# Designing a nanobody against a CopG-family protein

The target is a CopG-family ribbon-helix-helix protein from an unclassified Okeania, or possibly one domain of it.

Target sequence: MVISTTATAQKPKKNHILSIRLYKDDKKRIFELAKHYRISASEFLIRAALNKPLPNSPLITPEVKQAIEELTIETYKIMASAKELLSADATNSLLSELQDLAHKLNKLGCYLYGENGFSN

Starting nanobody (VHH) sequence: QVQLQESGGGLVQAGGSLRLSCAVSGSLSSFSSVGWYRQAPGKQREFVASIFGRNYPAYRDSVKGRFTISRDNAKNTVYLQMNSLKPEDTAVYYCNADRRGTSNPGTLENYWGQGTQVTVSS

In silico complex, binder last:
């Protein structure tokens, strides 16, 4: 029994086209998902349809997820307390900064864990 | 410009239930938080419940398990379902909402409703 070849195989090129018709909202959602994984919409559809792993998924521990959630919860608690105590003028500046912090924590969580990690 | 209109308050016996509604002029989904505060005569205003961010509900400890906050973006309405009411829940309940300013996005606009009275008799 003889193994007869050692030639290096050349990578195939993508030179075939598939055209699909989409509803506007579906097209928008697919492009948002592809952007989340930092790949093209075509690459996202191919990977999803063929059940291939999606790239650039963050790999972090459950402990980091919990820490982000706890920080977000504490930020909201501070916002609630501020609205109990402060006048509208002083509260607006503090609330703006706290909302920015909560927004950044939510974006970080969504980036690292996807929407399901922080949809609750 | 933005108006919050509370309804659903009233007199109820202890152990009873009420559902408060807050109708929001404009699009409820544009607000970064929506919720309820209450104030009894002679007392400081206190947090009751809010939905923060996309869908994160939070509650005052004394109402947790008895009150449920929810919203219906299609109807631009926030609800507070209040069960197992106690005399200490008697207060004027205020709707509150925050969003980024449309003219100055660096500011946070905070809005209060006029309030609805909830009275729980013993």

The site is mostly helical, with target Tyr76, Lys83 and Glu84 along one stretch and Ser96, Gln99 and Asp100 along another. Numbering is sequential along each chain and follows no antibody scheme.

All structures and outcomes here are computed rather than measured. Each round makes replacements in the best binder so far, called the reference.

## Round 1: tyrosine 56 to glycine, arginine 100 to asparagine

Q: Binder Tyr56 in CDR2 rests against target Ile73 and Tyr76. Arg100 in CDR3 hydrogen-bonds to target Ser96 and forms a salt bridge with Asp100. What does shortening both do?

A: The pair ranks lower, with no reliable pose. Either set of lost contacts could be responsible.

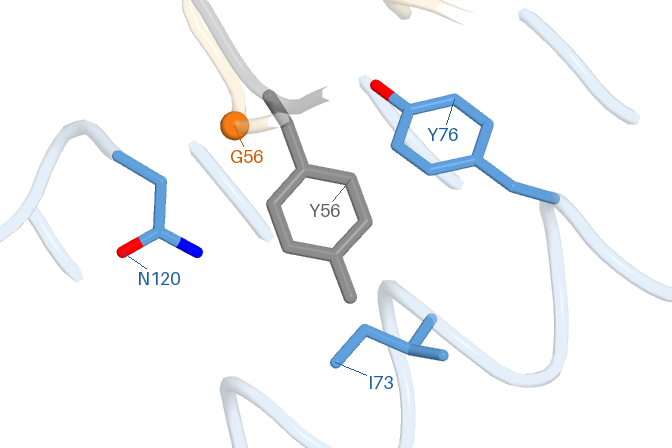
Tyrosine 56 to glycine near target Ile73 and Tyr76, with the old side chain gray, the new orange and target residues blue. The close-ups each come from a single predicted structure, whose polar contacts are dashed; some don't hold up in repeat predictions, and the text doesn't count them.

## Round 2: threonine 107 to serine

Q: Binder Thr107 in CDR3 only grazes target Ser96. Does its methyl group matter?

A: The replacement is predicted to be neutral and is not kept. Serine makes the same marginal contact.

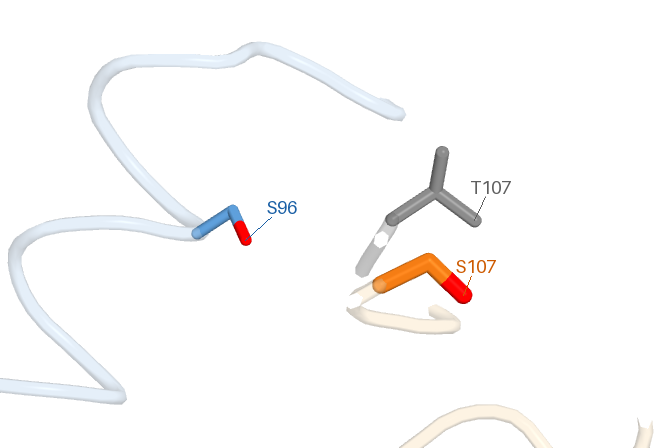
Threonine 107 to serine beside target Ser96.

## Round 3: phenylalanine 52 to tyrosine

Q: Binder Phe52 in CDR2 lies against target Tyr76. What does adding a hydroxyl do?

A: It is computed to be unfavorable, and the binder's placement becomes uncertain. This spot may suit a purely nonpolar ring.

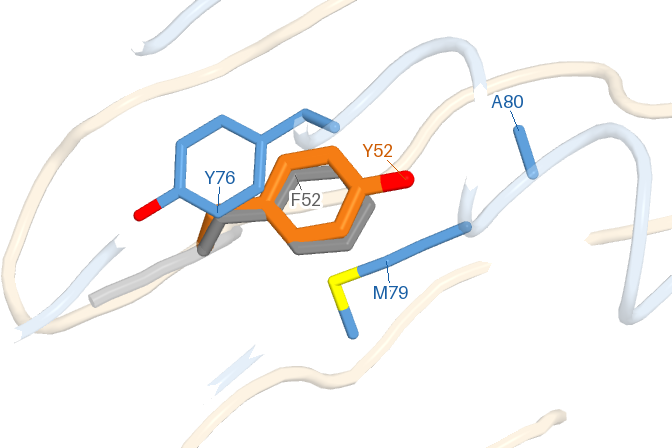
Phenylalanine 52 to tyrosine near target Tyr76, Met79 and Ala80.

## Round 4: leucine 108 to methionine

Q: Binder Leu108 in CDR3 contacts target Leu95, Ser96 and Gln99. How does a more flexible chain fare?

A: It ranks about the same, so leucine stays. Methionine covers the same residues, and contacts gained elsewhere, including a salt bridge from binder Arg60 to target Glu84, bring no net benefit.

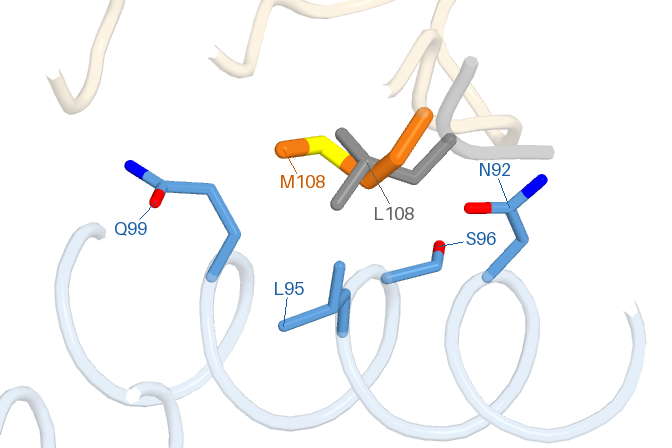
Leucine 108 to methionine near target Leu95, Ser96 and Gln99.

## Round 5: tyrosine 56 to arginine, arginine 100 to leucine

Q: Binder Tyr56 meets target Ile73 and Tyr76, while binder Arg100 bonds to target Ser96 and Asp100. What if the first gains a charge and the second loses one?

A: This variant is expected to be a weaker binder. Without a dependable pose, the two effects remain unexplained.

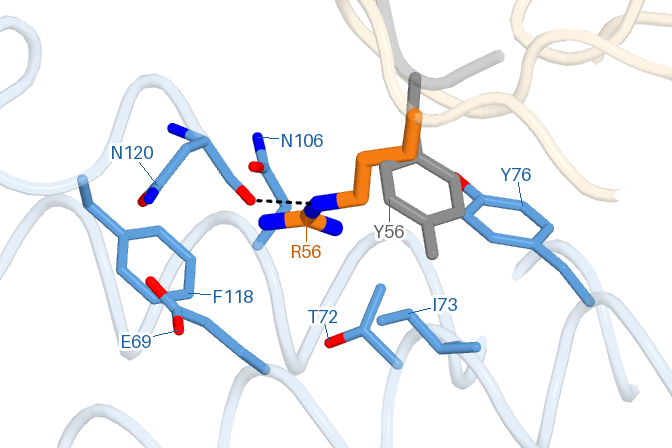
Tyrosine 56 to arginine near target Glu69, Ile73 and Tyr76.

## Round 6: phenylalanine 52 to tryptophan, asparagine 110 to aspartate

Q: Binder Phe52 touches target Tyr76, and Asn110 in CDR3 touches target Leu95. What follows from a larger ring and a new negative charge?

A: Together they are predicted to be strongly deleterious, leaving no trustworthy pose. Crowding at 52 or a charge beside leucine could each contribute.

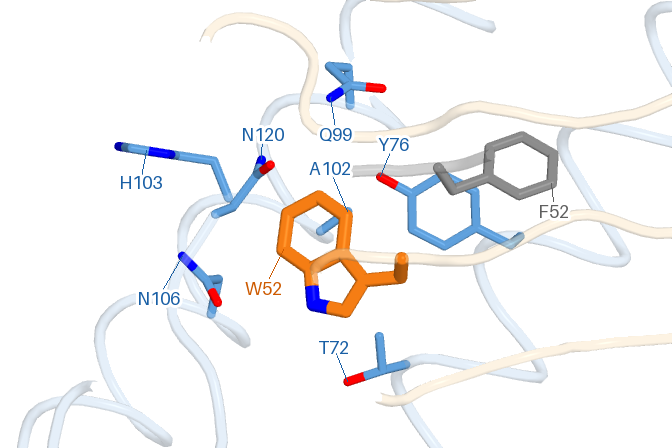
Phenylalanine 52 to tryptophan near target Tyr76, Gln99 and His103.

## Round 7: phenylalanine 52 to asparagine, asparagine 96 to histidine

Q: Binder Phe52 contacts target Tyr76, while Asn96 in CDR3 lies against target Lys83 and hydrogen-bonds to it. How do an amide at 52 and a ring at 96 compare?

A: The variant ranks far lower and cannot be placed with confidence. It may miss the phenyl ring, crowd Lys83, or both.

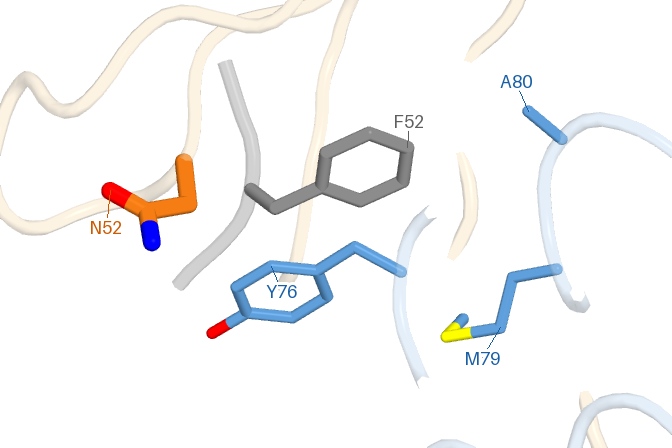
Phenylalanine 52 to asparagine, overlaid on the earlier design's pose, near target Tyr76, Met79 and Ala80.

## Round 8: glycine 53 to phenylalanine, serine 103 to glycine

Q: Binder Gly53 in CDR2 just brushes target Tyr76, and Ser103 in CDR3 has no lasting target contact. What happens when one gains a side chain and the other loses one?

A: The pair is computed to be favorable and replaces the starting design as the reference. Phe53 settles against target Thr72, Ile73, Tyr76 and Asn120. Binder Ser32 gains a hydrogen bond to target Tyr76, while binder Ser33 loses one to target Lys83. The ring probably helps by covering nonpolar surface, although neither replacement is tested alone.

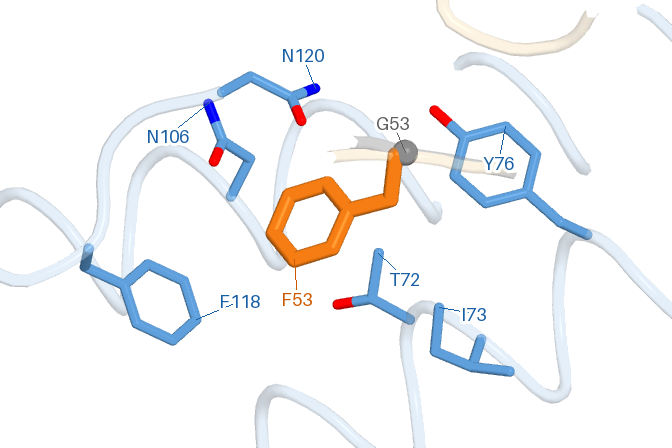
Glycine 53 to phenylalanine, with the old binder overlaid on the new pose, near target Thr72, Ile73, Tyr76 and Asn120.

## Round 9: serine 32 to valine

Q: Binder Ser32 in CDR1 hydrogen-bonds to target Tyr76 and Gln99. How does a nonpolar side chain do here?

A: A much weaker binder is expected, and no clear pose emerges. Valine lacks the hydroxyl, and its branched shape may fit poorly.

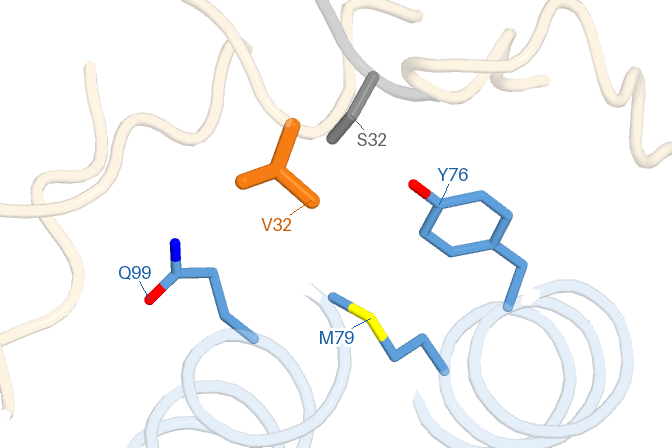
Serine 32 to valine near target Tyr76, Met79 and Gln99.

## Round 10: arginine 100 to lysine

Q: Binder Arg100 now pairs with target Asp100 and leans on His103. What does a different positive residue do?

A: Lysine ranks lower. It only skims target Gln99, Asp100 and His103, and binder Ser32 loses its bond to target Tyr76. Charge alone appears insufficient.

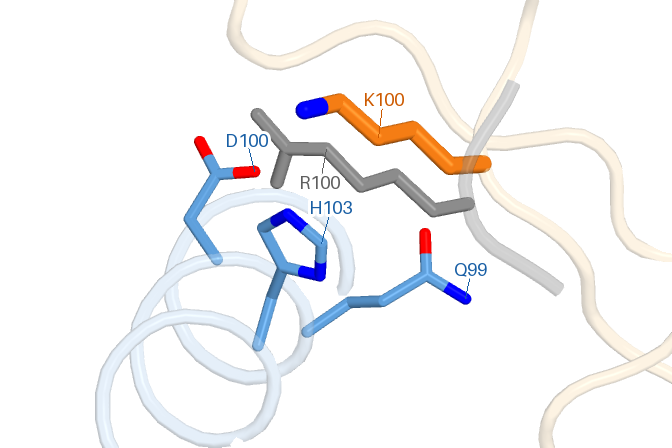
Arginine 100 to lysine near target Gln99, Asp100 and His103.

## Round 11: arginine 100 to leucine

Q: What if binder Arg100, still engaging target Asp100 and His103, becomes nonpolar?

A: Leucine is predicted to be beneficial and joins the reference. It nestles against target Gln99, Asp100 and His103 as the pose shifts. Binder Tyr37 switches its hydrogen bond from the backbone of target Ala80 to Lys83, and binder Ser32 leaves target Tyr76.

Close packing seems to outweigh the salt bridge. This suggests that Arg56 is the liability in round 5, though that round uses a different reference.

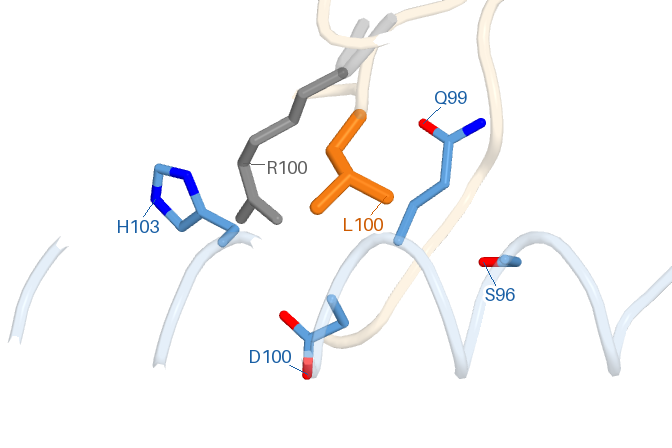
Arginine 100 to leucine near target Gln99, Asp100 and His103.

## Round 12: aspartate 98 to glutamate

Q: Binder Asp98 in CDR3 forms a salt bridge with target Lys83. What does one extra methylene change?

A: The variant ranks higher and becomes the reference. Glu98 keeps the bridge and adds a hydrogen bond to target Gln99, presumably through its longer reach.

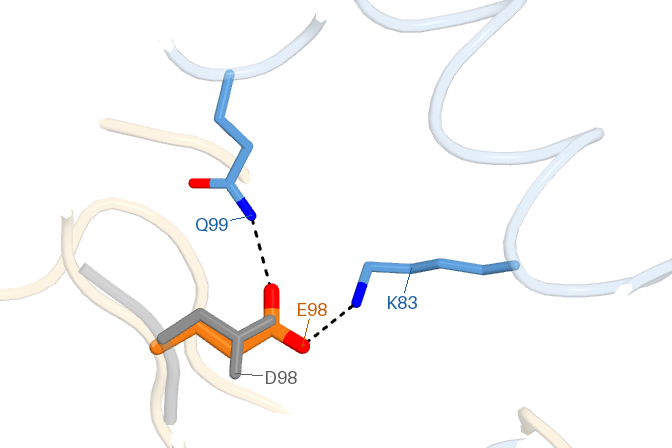
Aspartate 98 to glutamate near target Lys83 and Gln99.

## Round 13: serine 50 to glycine

Q: Binder Ser50 in CDR2 scarcely reaches target Lys83. What does removing its side chain do?

A: The replacement is computed to be highly unfavorable. Gly50 has no stable target contact, binder Phe47 parts from target Glu84, and binder Leu100 from target His103. These indirect losses suggest that serine supports the shape of the binding surface.

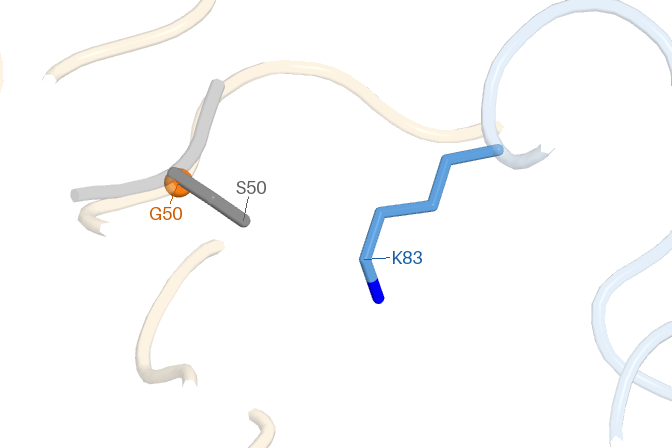
Serine 50 to glycine near target Lys83.

## Round 14: phenylalanine 52 to glutamine, glycine 106 to methionine

Q: Binder Phe52 now sits among target Tyr76, Met79, Ala80 and Lys83. The backbone of Gly106 in CDR3 hydrogen-bonds to target Ser96. How does replacing both turn out?

A: The pair ranks far lower, with its pose unresolved. Lost aromatic packing or a constrained CDR3 backbone could explain this.

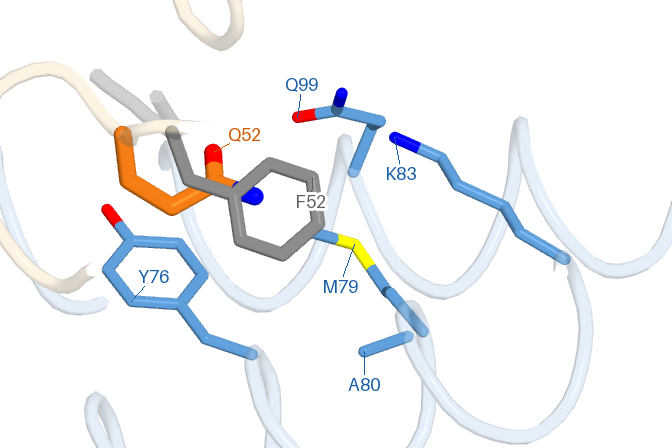
Phenylalanine 52 to glutamine near target Tyr76, Met79, Ala80 and Lys83.

## Round 15: serine 33 to glutamate

Q: Binder Ser33 in CDR1 lightly touches target Lys83 and Gln99. What does a longer, acidic side chain bring?

A: It is predicted to be strongly deleterious. Glu33 gains a salt bridge to Lys83 and a hydrogen bond to Gln99. However, binder Phe52 loses target Ala80 and Lys83, and binder Phe53 loses target Tyr76. The polar gains apparently cannot repay the lost packing.

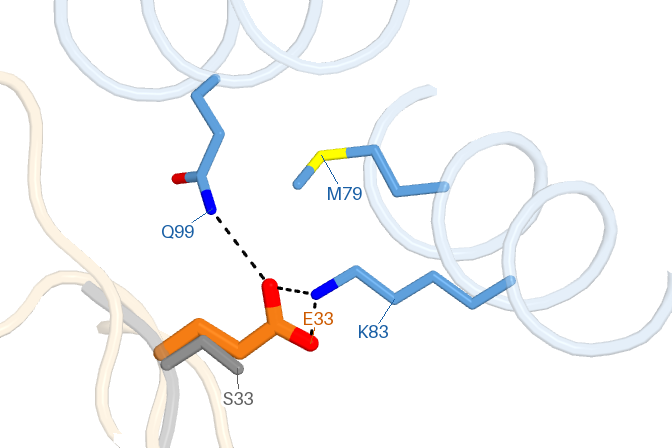
Serine 33 to glutamate near target Met79, Lys83 and Gln99.

## Round 16: serine 50 to threonine

Q: Binder Ser50 grazes target Lys83. What if it keeps its hydroxyl and gains a methyl group?

A: Threonine ranks lower. It makes no persistent target contact, although binder Phe53 now reaches target Asn106. The contacts do not explain the decline.

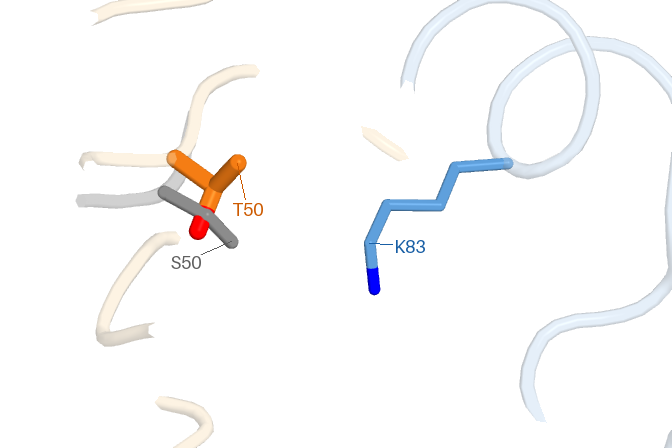
Serine 50 to threonine near target Lys83.

## The resulting design

The best design comes from round 12. It carries glycine 53 to phenylalanine, aspartate 98 to glutamate, arginine 100 to leucine and serine 103 to glycine. It ranks far higher than the start, and its interface is predicted with moderate confidence.

Final sequence: QVQLQESGGGLVQAGGSLRLSCAVSGSLSSFSSVGWYRQAPGKQREFVASIFFRNYPAYRDSVKGRFTISRDNAKNTVYLQMNSLKPEDTAVYYCNAERLGTGNPGTLENYWGQGTQVTVSS

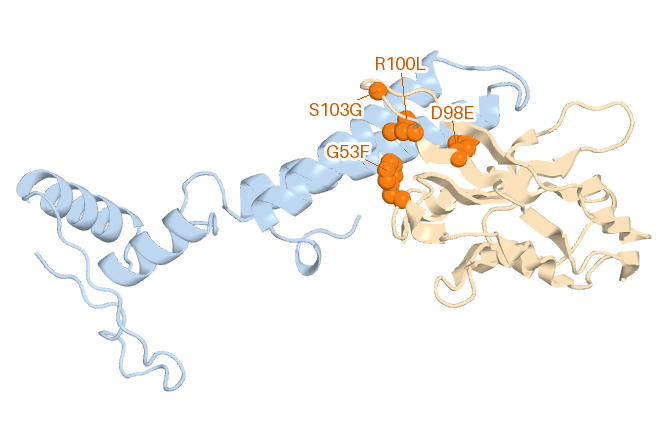
The final complex, with the target pale blue, the binder pale orange and side chains that differ from the start as orange spheres.

## What this target wants

The predictions favor aromatic side chains at binder positions 52, 53 and 56, gathered around target Tyr76. In CDR3 they favor leucine at 100, against target Gln99, Asp100 and His103, and glutamate at 98, long enough to reach both target Lys83 and Gln99.

Serine is preferred at binder position 32, where it bonds to target Gln99, and at 33 and 50. Binder Tyr37 and Phe47 support the interface around target Lys83, as does the binder's Gly106 backbone at target Ser96. Binder positions 107 and 108 tolerate the conservative replacements tried.

The predictions argue against replacing binder Phe52, since every such variant ranks lower, though only tyrosine is tested alone. They also disfavor valine at 32, lysine at 100, glycine or threonine at 50, and a new salt bridge at 33 that comes at the expense of aromatic packing.